# Designing a nanobody against a Microbacterium album toxin

The target is a toxin from Microbacterium album, or possibly one domain of it.

Target sequence: MMAIEWRSSAFKHYPQEDAEHAIRHRKFVLEHFDIDIEDGKPFDLFIGPARDGRMLEVFINRSAPPVAKVFHVLHLKDKTKRRAREIIEQRKGQTP

Starting nanobody: EVQLVESGGGTVQPGGSLRLSCEVSGTTVSNVDVGWDRQAPGKQRELVATIIRGFAPMYADSVKGRFAISRDKDKNTVYLEMNNLKPEDTAVYYCDVDTVIRGIGVILRSWGQGTQVTVSS

In silico complex, binder last:
């Protein structure tokens, strides 16, 4: 079983219980959304609801087993949605 | 194409146990996120358990300590061990699997047809 690292800075805006809810009830996941500057490894974008239904964005670095590092939990921002869309379109253009 | 076949449901008395199985084809269970949902008559489908890569298994509050999700790489199967069953656990149970769209990285979720669990005295 992999260990989970919940960084305290991730919960500046939302408690761990809301992040767990969003991950469990995830509506959208995009792998390798960007690079985690702390270790130079990619992280995934999870989008799902907080306990009150408000959509959250959650960044999870799963590149260093046995640890999955959650380091960002925030309400879903328009810039994140736009960036995710851009990445998907770029990747579609590179897929035969 | 990903296909999921649930089995192992049945009727048990309160306090009883069942093990549900979900045979997966078209993908490898070790490389995907997996889960179980349930739907009782007249109610909305609810998440029961999930294994997300990099995390310990996660459970709905109503089943914590009683249910255990697992997977078997050799049999390409996902399990749900259900213990100390209660009448409120009566539902159709559905397996789900999240697969990655290659080259893009977006997750696509697939479900099975479901298996009935009935807990009655």
């Amino acid at each position: 079983m992999m260990a989970i690292e919940w960084r305290s800075s991730a919960f500046k805006h939302y408690p761990q219980e809301d992040a767990e809810h969003a991950i469990r009830h995830r509506k959208f996941v995009l792998e390798h959304f960007d690079i985690d500057i702390e270790d130079g490894k990619p992280f995934d974008l999870f989008i799902g609801p907080a306990r009150d239904g408000r959509m959250l964005e959650v960044f999870i670095n799963r590149s260093a087993p046995p640890v999955a590092k959650v380091f960002h939990v925030l309400h879903l921002k328009d810039k994140t949605k736009r960036r995710a869309r851009e990445i998907i379109e770029q990747r579609k253009g590179q897929t035969p | 194409e990903v296909q999921l076949v649930e089995s192992g449901g049945g009727t048990v008395q309160p306090g009883g146990s069942l093990r549900l199985s979900c045979e997966v084809s078209g993908t490898t269970v070790s490389n995907v996120d997996v889960g179980w949902d349930r739907q009782a008559p007249g109610k909305q489908r609810e998440l029961v358990a999930t294994i997300i890569r990099g995390f310990a298994p996660m459970y709905a509050d109503s089943v914590k300590g009683r249910f255990a999700i697992s997977r078997d790489k050799d049999k390409n199967t996902v399990y749900l061990e259900m213990n100390n069953l209660k009448p409120e656990d009566t539902a159709v149970y559905y397996c789900d699997v999240d697969t990655v769209i290659r080259g893009i990285g977006v997750i696509l979720r697939s479900w099975g047809q479901g298996t009935q669990v009935t807990v009655s005295s």

Numbering runs sequentially along each chain, without an antibody scheme. The site spans a patch of target side chains including I4, I23, F46 and I60, the charged R24 and R26, a strand through F28 and V29, and a helix bearing I88, R91 and K92. The nanobody's CDR2 covers the patch, while CDR3 follows the strand and reaches the helix.

All structures are computed, and each outcome comes from comparing predicted interfaces rather than from measurement. Every round mutates the parent sequence, the best design so far.

## CDR2 beside the target's N-terminus

Round 1 tries G54L. As far as predicted binding goes, the mutation is neutral. The CDR2 glycine only grazes target M2, A3, I4 and A68, whereas leucine rests against M2, R62 and P65. Elsewhere, binder I104 stops packing against target R91. The added contact brings no net benefit, and the parent sequence stays.

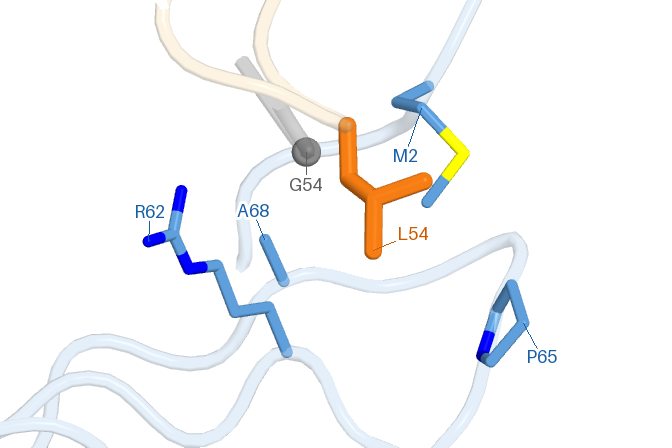
G54L near target M2, R62, P65 and A68, with the old side chain gray, the new one orange and the target blue. Here and below, any dashes link polar atoms that lie close in one sampled model; the text goes by what most predictions agree on, which may be fewer bonds.

Round 2 tries A56P. The variant's modelled grip on the target is tighter than before. Alanine brushes target M1, M2 and I4, while proline sits against I4, although binder F55 loses contact with target W6. The ring may both supply nonpolar surface and stiffen CDR2 in a useful shape. A56P joins the parent sequence.

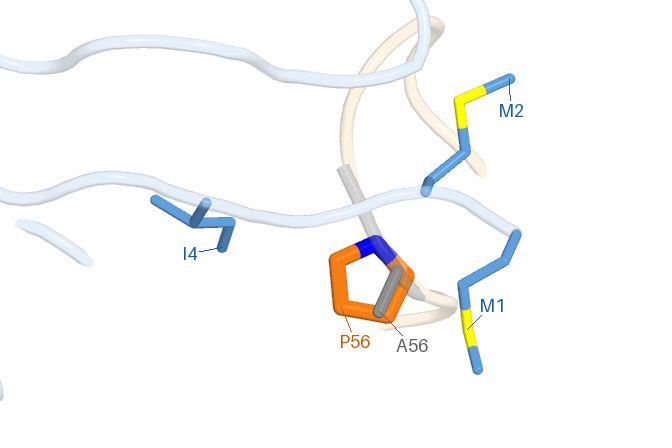
A56P beside target M1, M2 and I4.

## Around target R26 and the neighboring surfaces

In round 3, consider V34I with R109M. Relative to the parent sequence, predicted affinity is greatly lowered, and the variant finds no reliable binding position. In the parent, V34 of CDR1 scarcely reaches target R26, and R109 of CDR3 lies near that same arginine. Removing a like charge might seem helpful, but there are no trustworthy new contacts to inspect, and neither mutation can be singled out. Both are dropped.

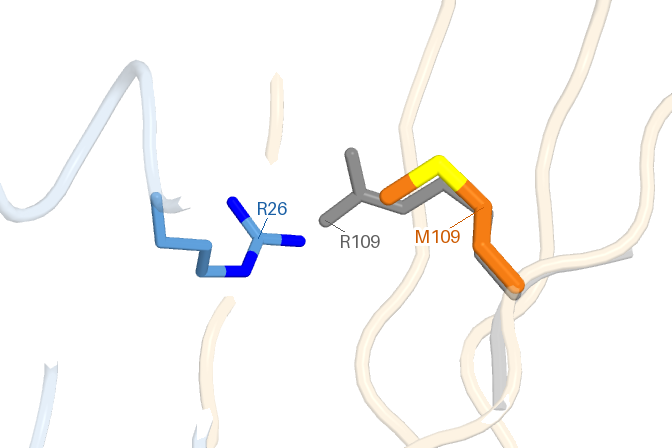
R109M with target R26.

Round 4 pairs F55L in CDR2 with I107S in CDR3. Versus the parent sequence, the variant is predicted to bind far better. Phenylalanine contacts target I4, I23, I60 and A68, and the smaller leucine keeps just I4 and I60. Serine preserves the packing and backbone pairing with target V29, and its hydroxyl adds a hydrogen bond to that residue's backbone.

Binder P56 also gains target A3, and binder R109 bonds to the backbone of target R26, while binder D33 loses its salt bridge to target R62. An easier fit in the patch or firmer strand pairing could explain the gain. Both mutations are carried forward and share the credit.

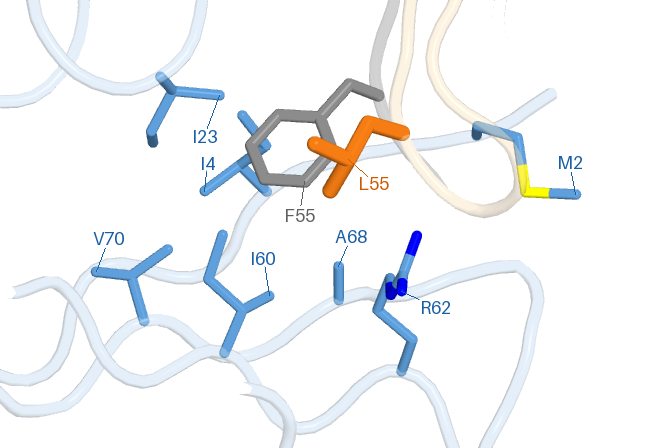
F55L among target M2, I4, I23, I60, R62, A68 and V70.

Round 5 tries Y59M in CDR2. For computed binding to the target, it is beneficial. Tyrosine makes a hydrogen bond involving backbone with target R24, whereas methionine hardly meets that residue. The contacts do not explain the improvement. Y59M enters the parent sequence.

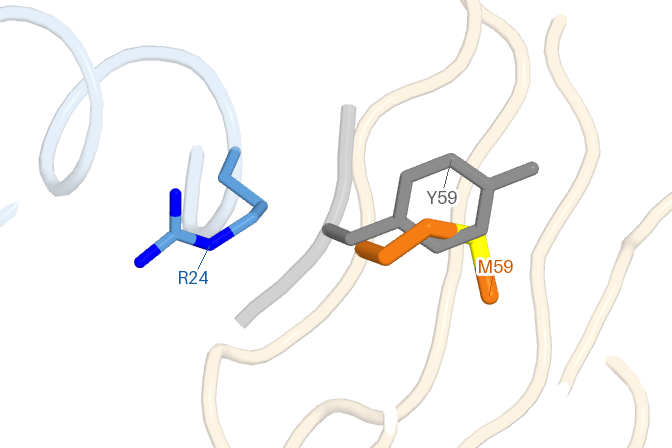
Y59M near target R24.

## The CDR3 tip, the patch and the strand

Round 6 tries I104P. The variant's predicted hold on the target is much looser than before. At the CDR3 tip, isoleucine lies against target I88 and K92 and makes a backbone hydrogen bond to R91. Proline retains the bond but loses the packing, probably because its ring cannot reach as far along the helix. The parent keeps I104.

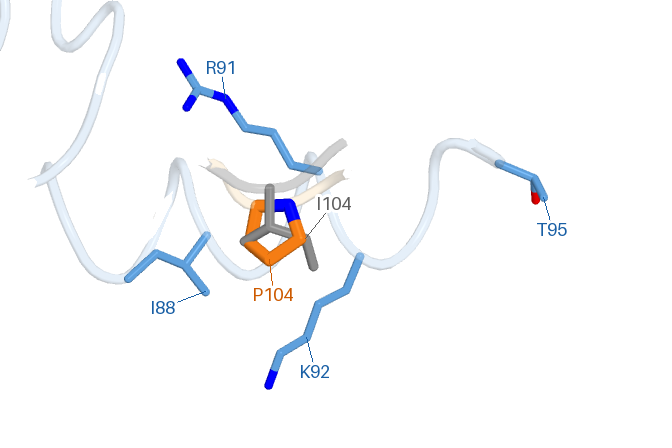
I104P beside target I88, R91, K92 and T95.

Round 7 combines L55F and V106I. Expected affinity falls far below that of the parent sequence. Phenylalanine regains target I23 and A68 alongside I4 and I60, and isoleucine in CDR3 meets target F28 and I88 just as valine does. The contacts show no obvious loss, though extra bulk at either position might strain the fit. Neither mutation is kept.

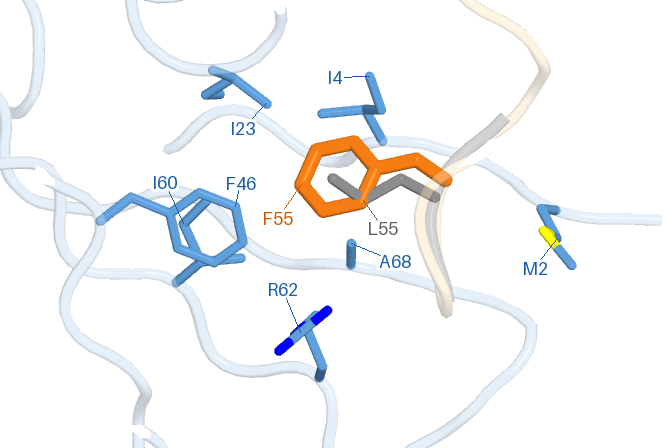
L55F among target M2, I4, I23, F46, I60, R62 and A68.

Round 8 tries D33E in CDR1. The variant binds far worse than the parent sequence in the prediction. Both acids make only glancing contact with target R26, so local contacts offer little explanation. Farther away, binder L47 gains a backbone hydrogen bond to target R24, and binder I104 loses target I88. The longer side chain may shift the binder subtly, and D33 stays.

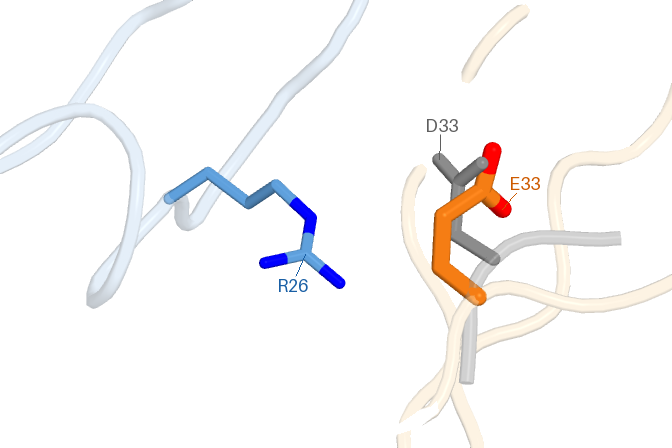
D33E near target R26.

Round 9 brings V106P and S107T together. As far as modelled binding goes, the pair is detrimental. Valine's packing on target F28 and I88 dwindles to proline brushing K27 and F28. Threonine only skims target R26 and K27, giving up serine's bonds to V29.

Binder T50, R53 and I104 lose their polar links to target R26, E31 and R91, respectively. New contacts, including salt bridges from binder D33 and K64 to target R26 and E20, do not compensate. Proline lacks a backbone NH and threonine adds a branch, so either could upset the strand pairing. The pair is discarded.

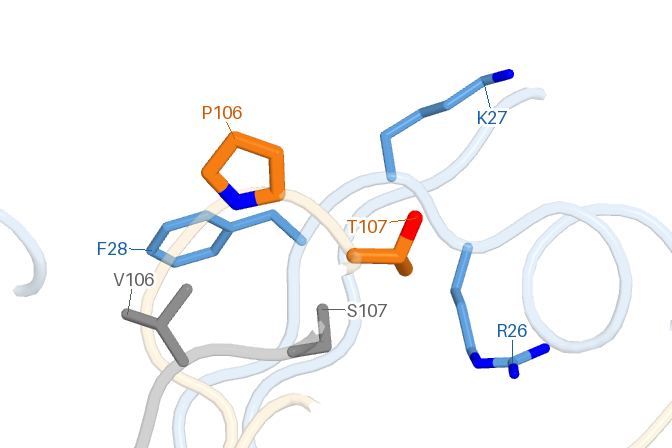
V106P and S107T near target R26, K27 and F28, with the old binder laid onto the new pose.

## CDR2 and CDR3 against the helices and N-terminus

Round 10 tries M58Q in CDR2. The variant's computed grip is looser than before. Methionine lies along the target helix, touching E20, I23 and R24, while glutamine keeps only R24. A polar amide is probably a poorer match for I23 and the carbon stems of its charged neighbors. M58 is retained.

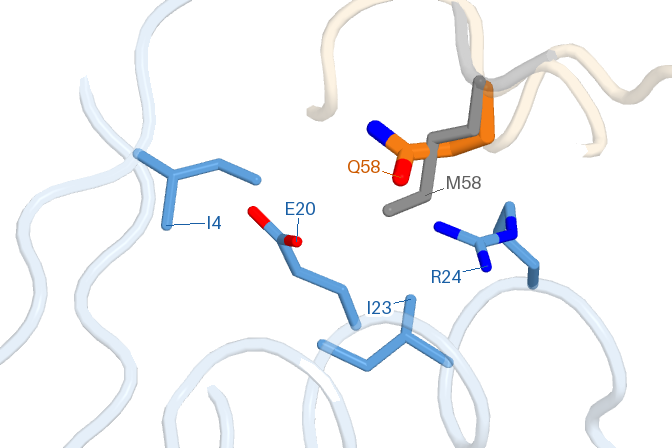
M58Q with target I4, E20, I23 and R24.

In round 11, consider P56S with D98E. Predicted affinity is sharply lowered relative to the parent sequence. Serine trades proline's packing across target M2, A3 and I4 for contact with M1 and hydrogen bonds to the M2 backbone. In CDR3, glutamate preserves aspartate's salt bridge to target R26. Losing the ring is a plausible cause, but the longer acid could also contribute. Neither is adopted.

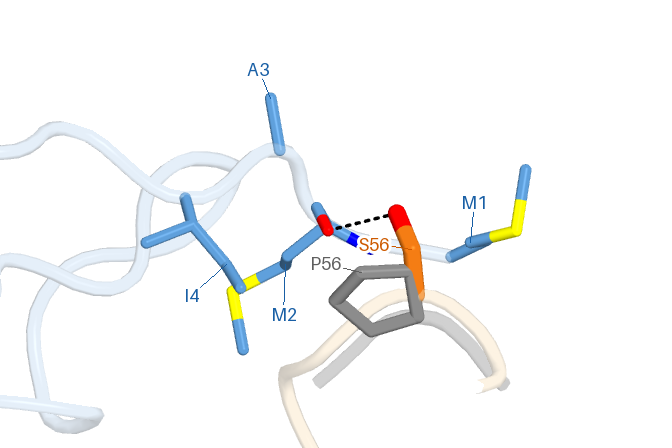
P56S beside target M1, M2, A3 and I4.

Round 12 tries I104F. Versus the parent sequence, it is expected to bind worse. Phenylalanine keeps target K92 but loses isoleucine's contact with I88 and the backbone bond to R91. Binder S107 also loses its hydrogen bonds to target V29, although binder L55 gains target R62. Taken with the proline result, this suggests the helix needs a particular shape as well as nonpolar character. I104 stays.

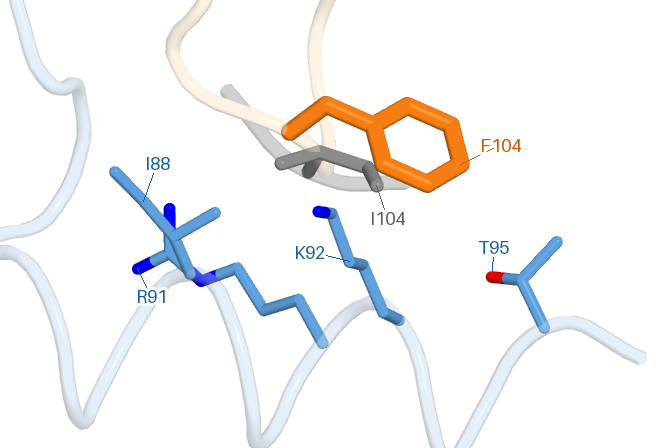
I104F beside target I88, R91, K92 and T95.

Round 13 tries P56Y. For predicted binding, it is strongly detrimental. Tyrosine keeps target I4, exchanges M2 and A3 for W6 and E20, and hydrogen-bonds to Q16 and E20. Despite these and some new polar contacts elsewhere, binder M58 loses target R24, and binder S107 loses its side-chain bond to target V29. The large ring seems to disturb the surrounding fit, and the parent keeps proline.

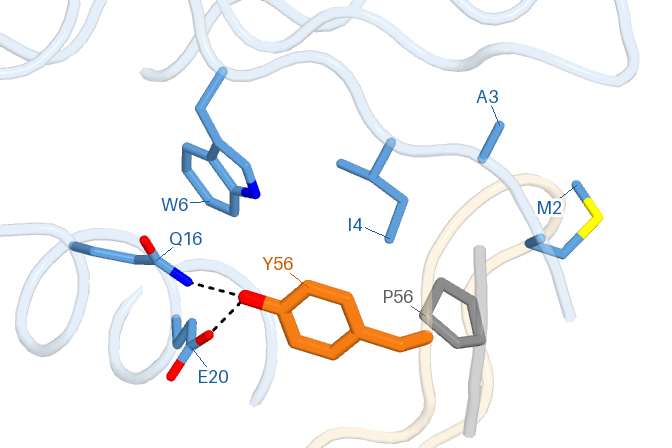
P56Y with target M2, A3, I4, W6, Q16 and E20.

## CDR2 in and around the nonpolar patch

Round 14 combines I52D and P56Y. The variant's modelled grip is far looser than before. Isoleucine nestles against target I23, R26 and F46, but aspartate holds no stable contact. The binder shifts, placing Y56 against target I4, I23 and R24 and bringing L55 onto target M2, I23 and F46. Binder L47, T50 and R53 lose their links to target H25, R26 and E31, respectively.

A charge probably suits this largely nonpolar spot poorly. However, P56Y alone already causes a large predicted loss, so the effect of I52D is unresolved. Both are dropped.

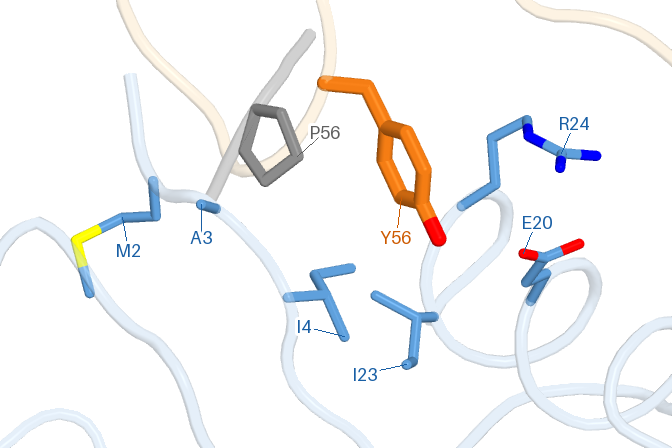
P56Y with target M2, A3, I4, E20, I23 and R24.

Round 15 tries G54Y. Relative to the parent sequence, computed affinity is neither raised nor lowered appreciably. Glycine grazes target M2 and A68, while tyrosine rests on R62 and P65. Binder K64 also comes near the like-charged target R24. As with leucine, position 54 appears to have room for bulk without profiting from it, and glycine stays.

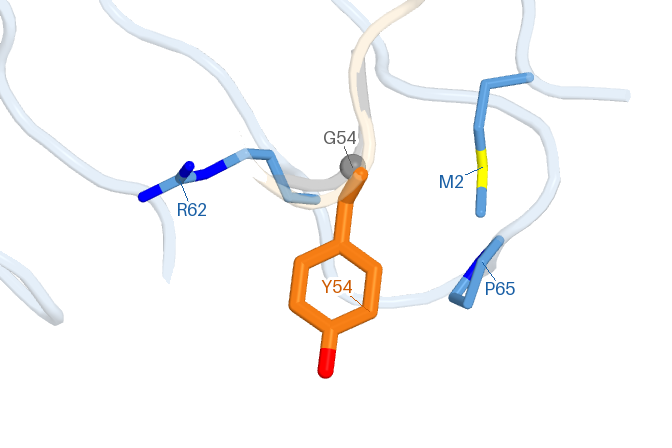
G54Y near target M2, R62 and P65.

Round 16 pairs P56S with V106I. The variant is predicted to bind much worse than the parent sequence. Serine only skims target M1 and I4, forfeiting proline's packing, while isoleucine keeps valine's partners, target F28 and I88. Binder D33 and D96 gain salt bridges, but binder T50 loses its bond to target R26, I104 loses target I88, and S107 loses its side-chain bond to target V29. Each mutation also appears in an earlier unfavorable pair, yet neither is tested alone. The parent is unchanged.

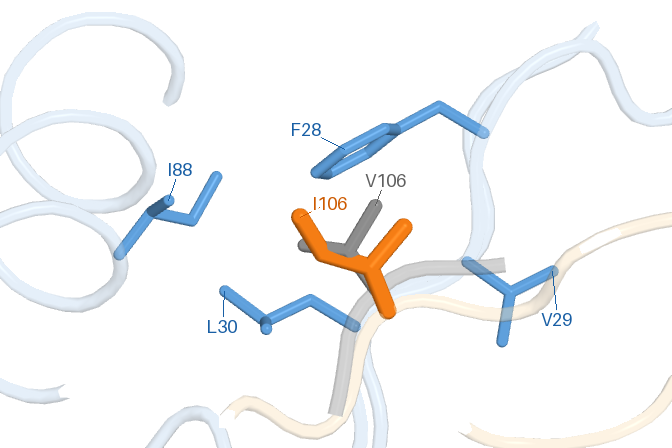
V106I with target F28, V29, L30 and I88.

Round 17 combines L55K and R109K. As far as predicted binding goes, the pair is severely detrimental, and no dependable binding arrangement emerges. Lysine at 55 would bring a charge to where leucine meets target I4 and I60. Lysine at 109 keeps the charge but may not reproduce arginine's bond to the target R26 backbone. Either could be responsible, and neither is kept.

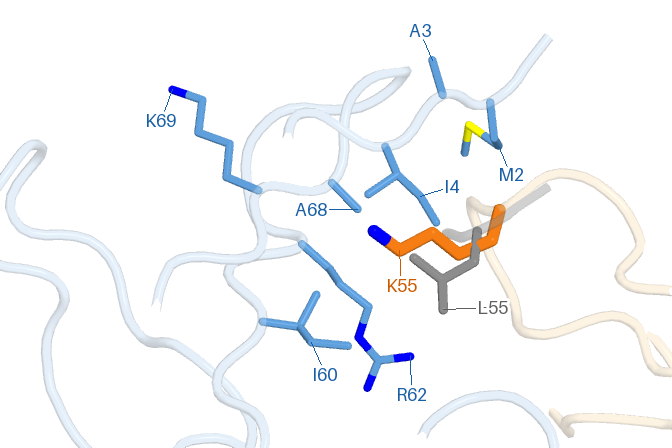
L55K among target M2, A3, I4, I60, R62, A68 and K69, with the variant laid onto the earlier design's pose.

## What the target wants from a binder

The best design carries F55L, A56P, Y59M and I107S. It is predicted to bind far better than the starting nanobody, with a confidently modelled interface.

Final sequence: EVQLVESGGGTVQPGGSLRLSCEVSGTTVSNVDVGWDRQAPGKQRELVATIIRGLPPMMADSVKGRFAISRDKDKNTVYLEMNNLKPEDTAVYYCDVDTVIRGIGVSLRSWGQGTQVTVSS

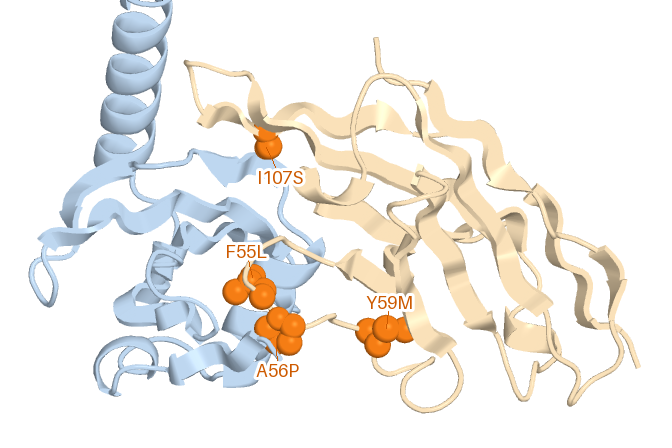
The final complex, with the target pale blue, the binder pale orange and side chains that differ from the start shown as orange spheres.

In CDR2, the predictions favor nonpolar, nonaromatic side chains at the interface: I52 against target I23 and F46, L55 against I4 and I60, P56 on the N-terminal strand, and M58 along the helix. Methionine is favored at binder position 59 for unclear reasons, while position 54 accepts leucine or tyrosine without gain.

In CDR3, they favor I104 and V106 against target I88 and its surroundings, with G105 and S107 pairing with the backbone of target E31 and V29. Binder T50, D98 and R109 surround target R26 with polar contacts, and binder R53 forms a salt bridge to target E31. Support for I52, L55, D98, V106, S107 and R109 comes from paired mutations, so their individual importance is uncertain.

The predictions argue against tyrosine at binder position 56, glutamine at 58, proline or phenylalanine at 104, and glutamate at 33. More tentatively, they discourage charges in the nonpolar patch, replacing R109, and disturbing the strand pairing. Added contacts are a poor guide when they come at the expense of this existing fit.